The target was a YecA family protein from Betaproteobacteria, with this sequence: MTERTAERALDEPLTDAELDELETFLASDAVPQDCMDLEMLDGYLCAIVSGPAVIQPSEWLPGVWSEGGRAATPAYGSSEQAQRVMGLMLRHIVGLQRTLEESPTRFKPLLYMADERAKGEKAPAEATAWCEGYMAGVKLRDDDWQPLYESREARDWMFPLEALAFGDQDPEFAEWIDDKEKRASLVDELALAAVLIYRYWHDRRRAGAARERGSRRGPSDSGRKTRERLH

The starting binder was a nanobody, numbered sequentially along its chain: QWQLVESGGGLVQAGGSLRLSCTASGFTLRNYAMGWYRQTAGNEREWVAFIGRSGKTLYADSVKGRFTISRDNAKNTVYLQMNSLKPEDTAVYYCAAQDPGRYYADLYWGQGTPVTVSS

Predicted structure:
Amino acid sequence: MTERTAERALDEPLTDAELDELETFLASDAVPQDCMDLEMLDGYLCAIVSGPAVIQPSEWLPGVWSEGGRAATPAYGSSEQAQRVMGLMLRHIVGLQRTLEESPTRFKPLLYMADERAKGEKAPAEATAWCEGYMAGVKLRDDDWQPLYESREARDWMFPLEALAFGDQDPEFAEWIDDKEKRASLVDELALAAVLIYRYWHDRRRAGAARERGSRRGPSDSGRKTRERLH
Amino acid sequence: QWQLVESGGGLVQAGGSLRLSCTASGFTLRNYAMGWYRQTAGNEREWVAFIGRSGKTLYADSVKGRFTISRDNAKNTVYLQMNSLKPEDTAVYYCAAQDPGRYYADLYWGQGTPVTVSS
């Protein structure tokens, strides 16, 4: 199958071959040293589409290339390659949002398997990079995420993400991460956790939009209530 | 070889209850996340309820509080308990096993069982 790159609609999810292409680019010599791999990128973009605020590509893209500093940019071989890679990432984030919204039971995190050479068998996914990416996405708007942490039910959805991302930094997480079966249970929960968090913010965006349309109190920022339909 | 067989559908009055069952043969259900879907005439199949390998569940808003998905791995079976049924719940109900592909999950479908809720 030859992907019609110039004709493919932005809202069509990436094919397996296109995901392989993006993965290869992110692992190439063209990218900065601290560039996210595909697993980390998938978690990062998942948090970005799920969260309470719209985050534009100009804001999230630097985090792909550099983990905490000012971005270097890839050494693209041509402007055509730069346009292709950007198109793949933009289609991926749109595809994630579409899946989480329309077909949540099909959503799965893109997880690398553990190195199987030492065991001789396929090892379970460890998901550390995915969850680190997700938490990096949360950090772009961490103050806006605070209502989720104040909800007892929704806070429990964050636990697998935080434990797998930060497991070596907190004794409570270490208990879960050091036990192979407990770790595997956290990994099994990631897909549903991500879907539930997406729906939490979708519901909050819809409720906020309805309140702004009904509010005429002077302190509210009425300029913000344009066609902005929050989920 | 691999087969999912739904049962328990039928005609029921509004406000009534049904329990759907889905039994797997040729593979072990424990290894898969499982879901129930439904399809009305002229529409695409819509997701209704989902249960992960760990037992965590997810429900569509239209059925939350009325439907309960559960699994019995020893019987290789997943269930959908449907309470407080409404005429809008009339559909063919399908069981599906989620087959984890490399990048996207694929669904392996059963044959379907019709449910009619009369007013």
């Amino acid at each position: 199958m030859t992907e019609r790159t110039a004709e493919r609609a932005l809202d069509e999810p990436l094919t397996d071959a296109e995901l392989d292409e993006l993965e290869t680019f992110l692992a190439s010599d063209a990218v900065p040293q601290d560039c996210m791999d595909l697993e980390m990128l998938d978690g990062y973009l998942c948090a970005i589409v799920s969260g309470p605020a719209v985050i534009q590509p100009s804001e999230w893209l630097p985090g792909v290339w550099s983990e905490g500093g000012r971005a270097a940019t890839p050494a693209y071989g041509s402007s055509e390659q730069a346009q292709r890679v950007m198109g793949l990432m933009l289609r991926h984030i749109v595809g994630l949002q579409r899946t989480l919204e329309e077909s949540p039971t099909r959503f799965k995190p893109l997880l690398y398997m553990a190195d199987e050479r030492a065991k001789g068998e396929k090892a379970p996914a460890e998901a550390t990079a995915w969850c680190e990416g997700y938490m990096a996405g949360v950090k772009l708007r961490d103050d806006d995420w605070q209502p989720l942490y104040e909800s007892r039910e929704a806070r429990d959805w964050m636990f697998p993400l935080e434990a797998l991302a930060f497991g070596d930094q907190d004794p409570e997480f270490a208990e879960w991460i050091d036990d192979k079966e407990k770790r595997a249970s956290l990994v099994d929960e990631l897909a549903l956790a991500a879907v539930l968090i997406y729906r939490y913010w979708h519901d909050r965006r819809r409720a906020g939009a309805a309140r702004e349309r009904g509010s005429r109190r002077g302190p509210s920022d009425s300029g913000r209530k344009t066609r902005e339909r929050l989920h | 070889q691999w087969q999912l067989v739904e049962s328990g559908g039928g005609l029921v009055q509004a406000g009534g209850s049904l329990r759907l069952s889905c039994t797997a043969s040729g593979f072990t259900l424990r290894n898969y996340a499982m879901g129930w879907y439904r399809q009305t005439a002229g529409n695409e199949r819509e997701w209704v309820a989902f249960i992960g390998r760990s037992g965590k569940t997810l429900y569509a808003d239209s059925v939350k509080g009325r439907f309960t998905i559960s699994r019995d791995n020893a019987k290789n079976t997943v269930y959908l308990q449907m309470n407080s049924l409404k005429p809008e719940d009339t559909a063919v109900y399908y069981c599906a096993a989620q087959d984890p592909g490399r990048y996207y999950a694929d669904l392996y479908w059963g044959q379907g069982t019709p449910v009619t809720v009369s007013s």

Structures and binding outcomes alike were predicted, and none was measured.

The first mutant carried Y104R in the binder's CDR3, and its predicted binding was weaker than that of the starting design, our baseline. The tyrosine had hydrogen-bonded to the backbone of target L14 and rested against target L19. With arginine, the binder could not be placed reliably. A flexible, charged chain was probably a poor substitute for a ring beside those leucines, and Y104 stayed.

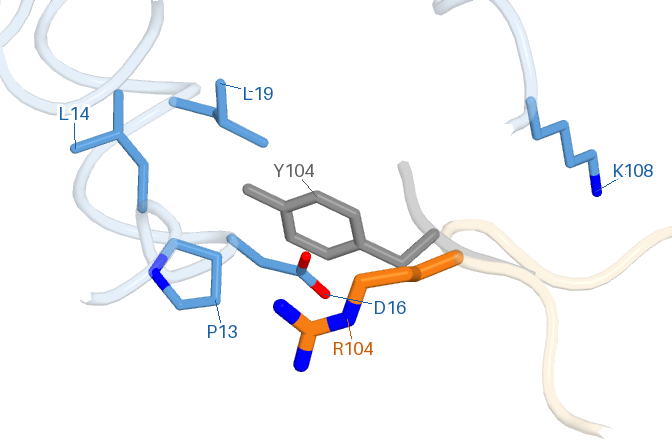
Y104R near target P13, L14, D16, L19 and K108, with the old side chain in gray, the new one in orange and target residues in blue. Only one of the repeated predictions is pictured each time, with dashes for its possible hydrogen bonds; the text follows the consensus of the predictions, so the two can differ.

Next came A33D in CDR1, which improved predicted binding. Neither alanine nor aspartate touched the target consistently in this comparison, although elsewhere binder R53 gained packing against target D188. The contacts did not clearly explain the benefit of the added negative charge. This mutant became the baseline.

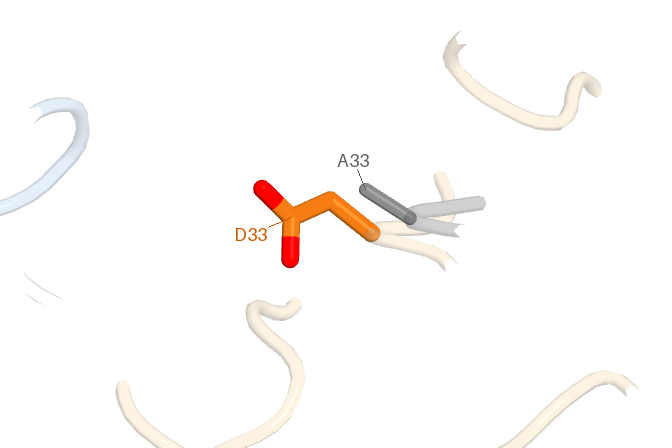
A33D, with no target residue near enough to be drawn.

With L107Y in CDR3, predicted binding was essentially unchanged. Leucine had lain against target R106, and tyrosine kept that contact while adding a hydrogen bond to the backbone of target T105. Binder Y103 also gained contacts with target D20 and E23, whereas binder W47 came away from target R199. The gains and the loss may have offset each other, and the baseline kept leucine.

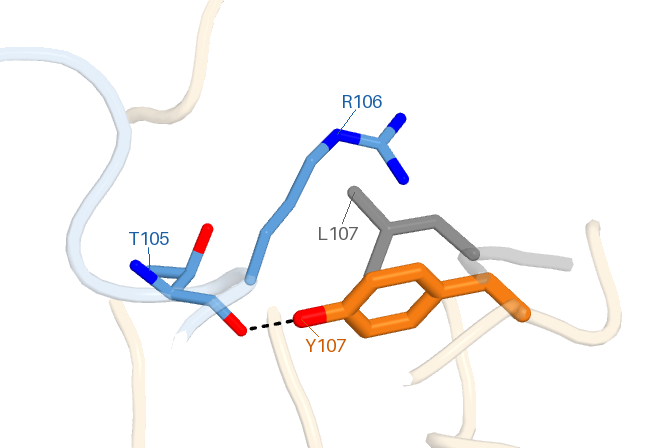
L107Y beside target T105 and R106.

The CDR2 mutant L58W was expected to be a far weaker binder. Leucine had fitted against target P104, V195 and R199, but the tryptophan version had no dependable binding position. The likely reading is that a spot suited to a medium-sized hydrophobic side chain could not accommodate the bulky indole ring. The replacement was dropped.

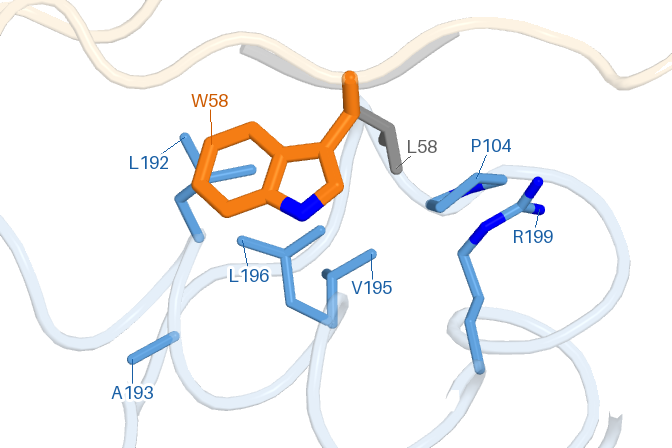
L58W laid onto the earlier design's pose, among target P104, L192, A193, V195, L196 and R199.

R53H, also in CDR2, reduced predicted binding. Arginine had formed a salt bridge with target D188, and with histidine the binder's placement became uncertain. Histidine is shorter and mostly uncharged at neutral pH, so it presumably offered that acid neither the same reach nor the same attraction. R53 was retained.

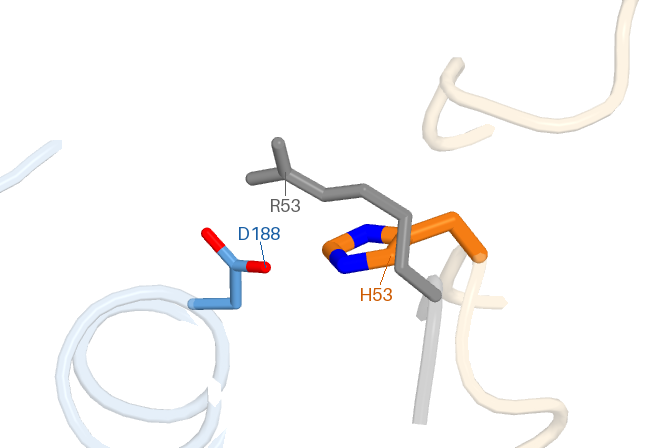
R53H next to target D188.

One position earlier, the replacement G52Y made predicted binding stronger. Glycine, which has no side chain, had only grazed target L192, whereas tyrosine packed against it. The binder shifted, with its Y104 gaining contact with target T99 and its R53 losing packing against target D188. Tyrosine may have suited the space beside L192, though the new contact alone need not have been the reason. The baseline now carried A33D and G52Y.

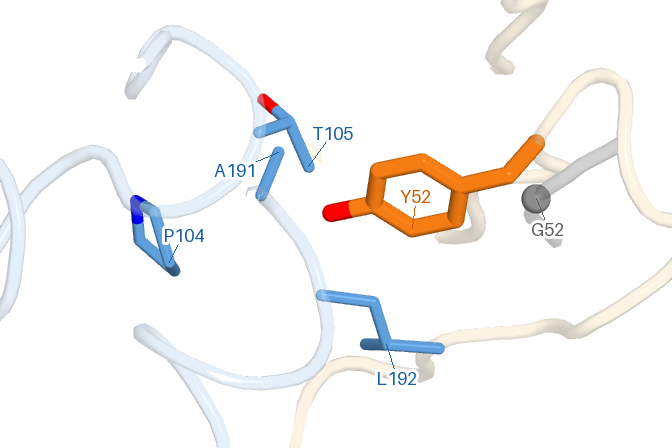
G52Y with target P104, T105, A191 and L192.

At the same CDR2 position, Y52V gave weaker predicted binding than the new baseline. Valine still touched target L192, but binder K56 no longer did. Meanwhile, binder R53 regained its packing against target D188, and binder S54 hydrogen-bonded to target E189. Those additions apparently did not make up for exchanging tyrosine for a small, branched side chain, and Y52 stayed.

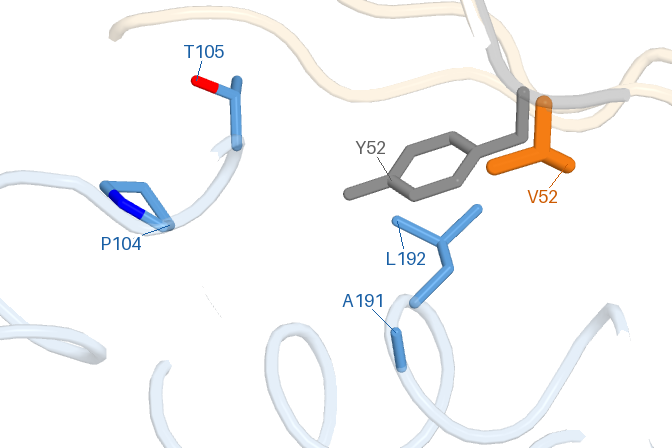
Y52V near target P104, T105, A191 and L192.

For Y52F, predicted binding was greatly reduced. Phenylalanine lay against target L192 as tyrosine had, and no other contact changed, so the contacts left this large drop unexplained. The two residues differ only in tyrosine's hydroxyl, which suggests that this group mattered, even though no hydrogen-bond partner was identified for it. The baseline did not change.

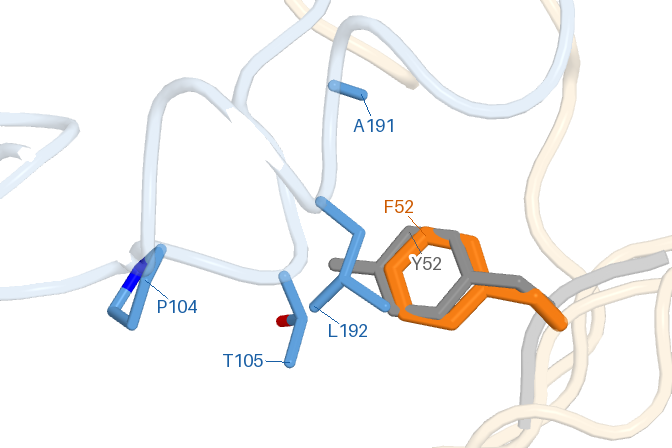
Y52F beside target P104, T105, A191 and L192.

Back in CDR3, the mutant Y103L was expected to be a weaker binder. Tyrosine had spanned target L19 and L110, while leucine reached only L110. Binder L58 also lost contact with target L192, and binder A105 lost its backbone hydrogen bond to target R106. Hydrophobic character alone seemed insufficient without the ring's reach, and the mutant was set aside.

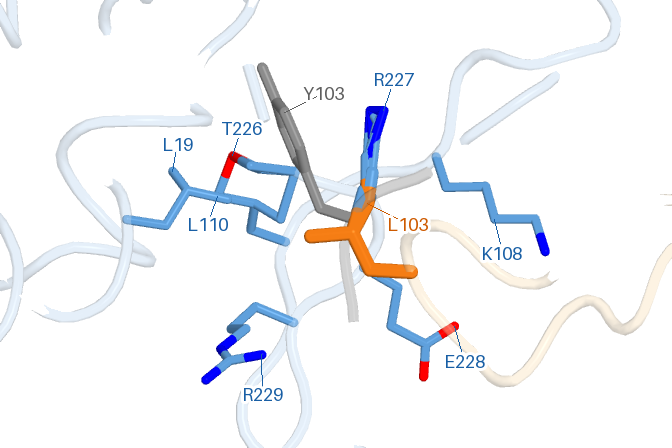
Y103L with target L19, K108, L110 and the stretch from T226 to R229.

Y103E put an acid at that position, and predicted binding was reduced. Glutamate gave up the packing against target L19 and L110 and merely brushed target R117. As the binder moved, its R102 came against target L110, and its Y104 left target P13 and T99. A carboxylate was probably ill suited to this leucine surface, particularly with target acids nearby. Tyrosine was kept.

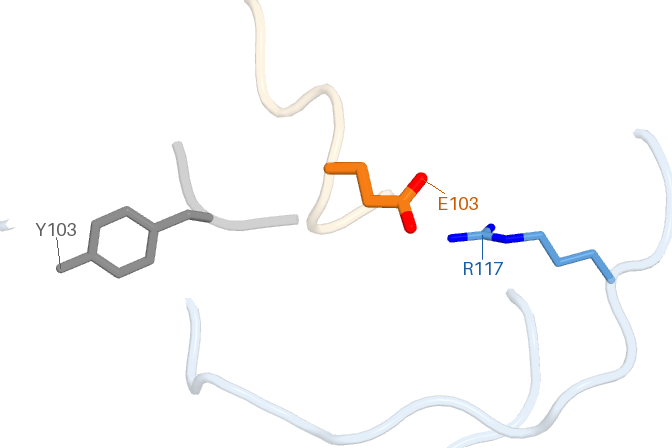
Y103E near target R117, with the old binder laid onto the new pose.

The CDR2 replacement F50G left predicted binding about the same. Phenylalanine had rested on target T105, which glycine scarcely reached. Binder Y37 lost its hydrogen bond to that threonine, and binder K56 lost its salt bridge to target E189. However, binder W47 gained a hydrogen bond to target T105 and contact with target S103, while binder Y52 settled against T105. These aromatic neighbours may have compensated for the missing ring. The baseline retained F50.

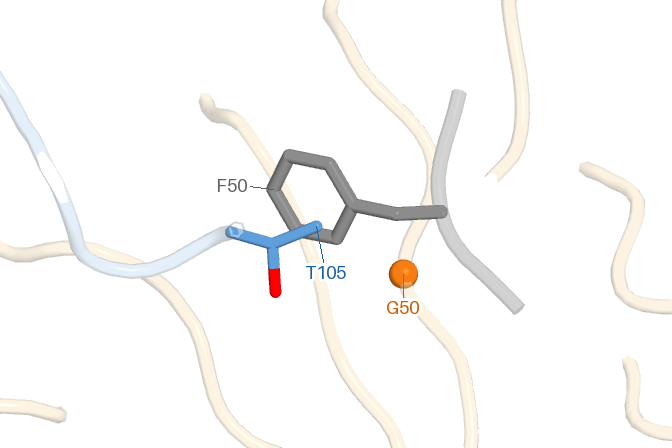
F50G beside target T105.

With Y52M in CDR2, predicted binding was much weaker. Methionine maintained contact with target L192, but the binder shifted. Its L58 left target P104 and its Y104 left target P13 and T99, despite new contacts from binder G101 to target K108 and from binder Y103 to target D16 and D20. Valine, phenylalanine and methionine had all reached L192 without matching tyrosine, so the combination of ring and hydroxyl was probably what counted. Y52 remained.

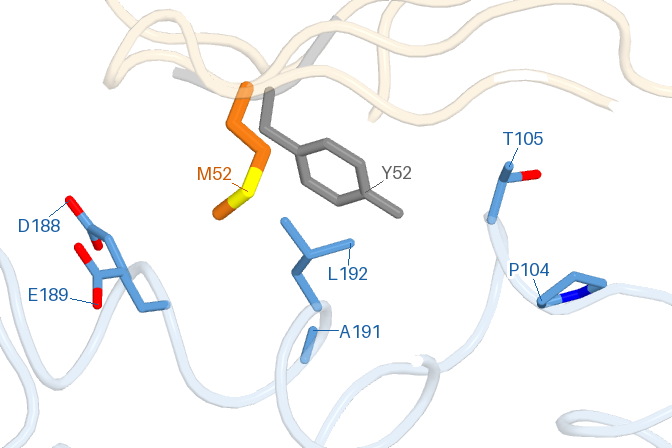
Y52M among target P104, T105, D188, E189, A191 and L192.

Predicted binding was effectively unchanged by R102S in CDR3. In this baseline the arginine had no consistent partner, while serine hydrogen-bonded to target K108 through its backbone. The binder repositioned, adding a backbone hydrogen bond from its P100 to K108 and moving its Y104 from target T99 to L14 and L19. Against that, binder A105 and L107 lost their contacts with target R106. This looked like an even trade, and arginine stayed.

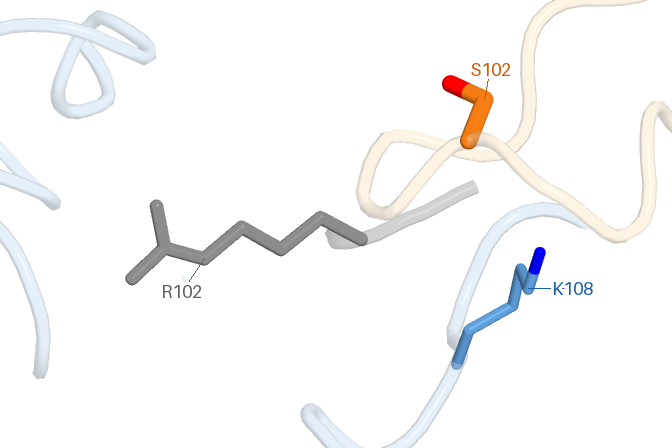
R102S near target K108, with the old binder laid onto the new pose.

The CDR3 mutant Q98E was expected to be a stronger binder. Glutamine had hydrogen-bonded to the backbone of target T105, whereas glutamate formed salt bridges with target R106 and K108. The pose adjusted, bringing binder Y103 against target D16 and D20, with a hydrogen bond to the latter, and taking binder Y104 off target T99. Placing a negative charge by these basic residues, with almost no change in size, plausibly supplied the gain. Q98E joined A33D and G52Y in the baseline.

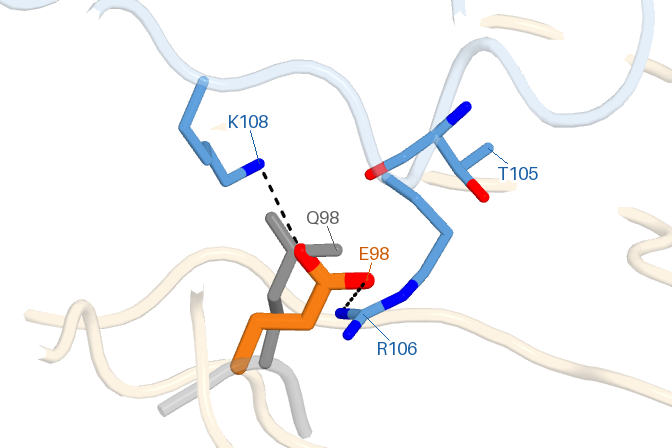
Q98E with target T105, R106 and K108.

F50G was then made on this baseline, and predicted binding was far weaker. As before, glycine hardly reached target T105, binder Y37 lost its hydrogen bond there, and binder K56 lost its hold on target E189. The binder shifted, with its Y52 meeting T105 and its L58 and Y59 engaging target R199, but this time binder W47 gained no hydrogen bond. The arrangement with E98 may have depended more on the ring, showing how a replacement's effect can vary with its background. F50 was kept.

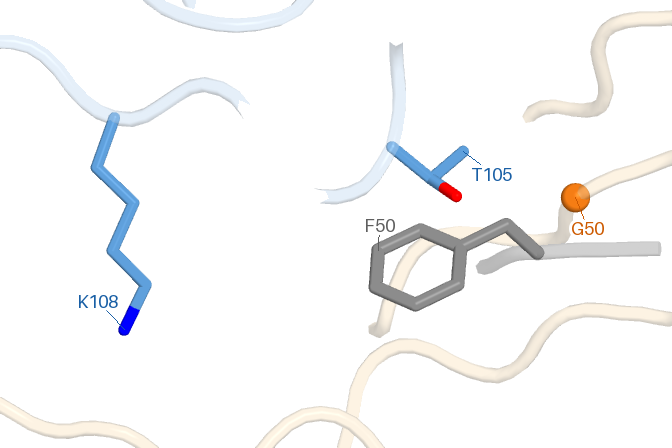
F50G near target T105 and K108.

A105E, in CDR3, sharply reduced predicted binding. The position kept its backbone hydrogen bond to target R106, but the new acid gained no salt bridge. Binder E98 and D99 added contacts with target K108, while binder D33 lost the salt bridge it had by then formed with that lysine. Binder R102 and Y103 also lost polar contacts with target D20. Another negative charge may have disturbed an already satisfied set of charge pairs, and alanine stayed.

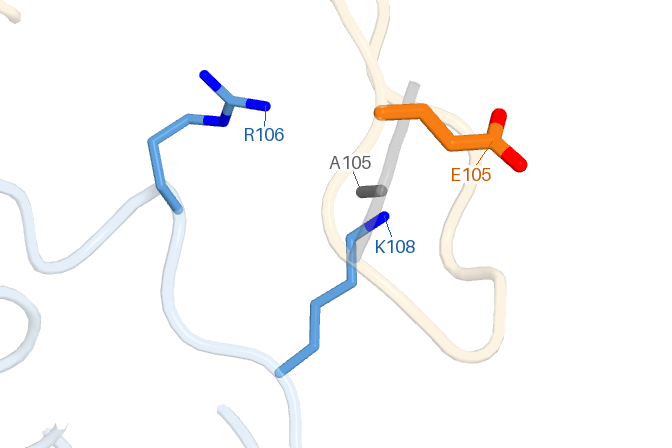
A105E beside target R106 and K108.

The CDR2 mutant F50V was expected to be a much weaker binder. Valine still packed against target T105, and binder G101 gained a backbone hydrogen bond to target K108. Yet the salt bridges from binder D33 to target K108, and from binder E98 to target R106 and K108, disappeared. Together with the glycine results, this suggested that once E98 was present, the phenyl ring helped hold the surrounding interface in register. The replacement was not carried forward.

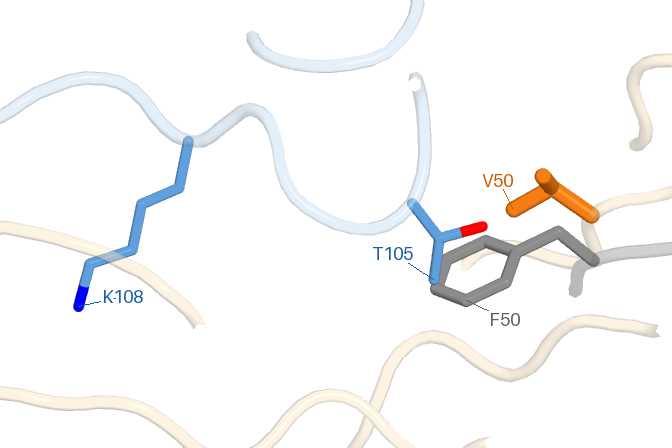
F50V with target T105 and K108.

The best design overall combined A33D, G52Y and Q98E. Its predicted binding was far stronger than that of the starting nanobody, and its interface was modelled with confidence.

This was its sequence: QWQLVESGGGLVQAGGSLRLSCTASGFTLRNYDMGWYRQTAGNEREWVAFIYRSGKTLYADSVKGRFTISRDNAKNTVYLQMNSLKPEDTAVYYCAAEDPGRYYADLYWGQGTPVTVSS

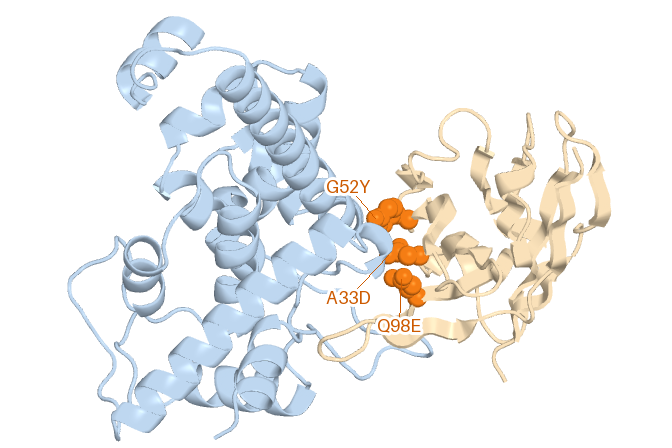
The whole final complex, with the target in pale blue, the binder in pale orange and the side chains from A33D, G52Y and Q98E as orange spheres.

So what did this target want from a binder? The predictions favored charges matched to particular partners. Acids at binder positions 33 and 98 met target K108, with E98 also reaching target R106. Basic residues faced the target's acids: binder R53 paired with D188, K56 with E189, and R102 with D20 and E23, although serine had been tolerated at 102 on an earlier baseline.

They also favored aromatic side chains across the interface. Binder Y52 covered target L192, binder Y103 lay against target L19, L38 and L110 while hydrogen-bonding to D20 and E23, and binder Y104 engaged target L14 and L19. Around target P104 and T105, the preferred set was binder F50 and a modestly sized L58, supported by framework residues Y37 and W47.

On the binder, the predictions argued against tryptophan at 58, histidine at 53, an extra acid at 105, and a smaller side chain at 50 once E98 was in place. At positions 52, 103 and 104 they favored keeping tyrosine, since every replacement tried for it reduced predicted binding.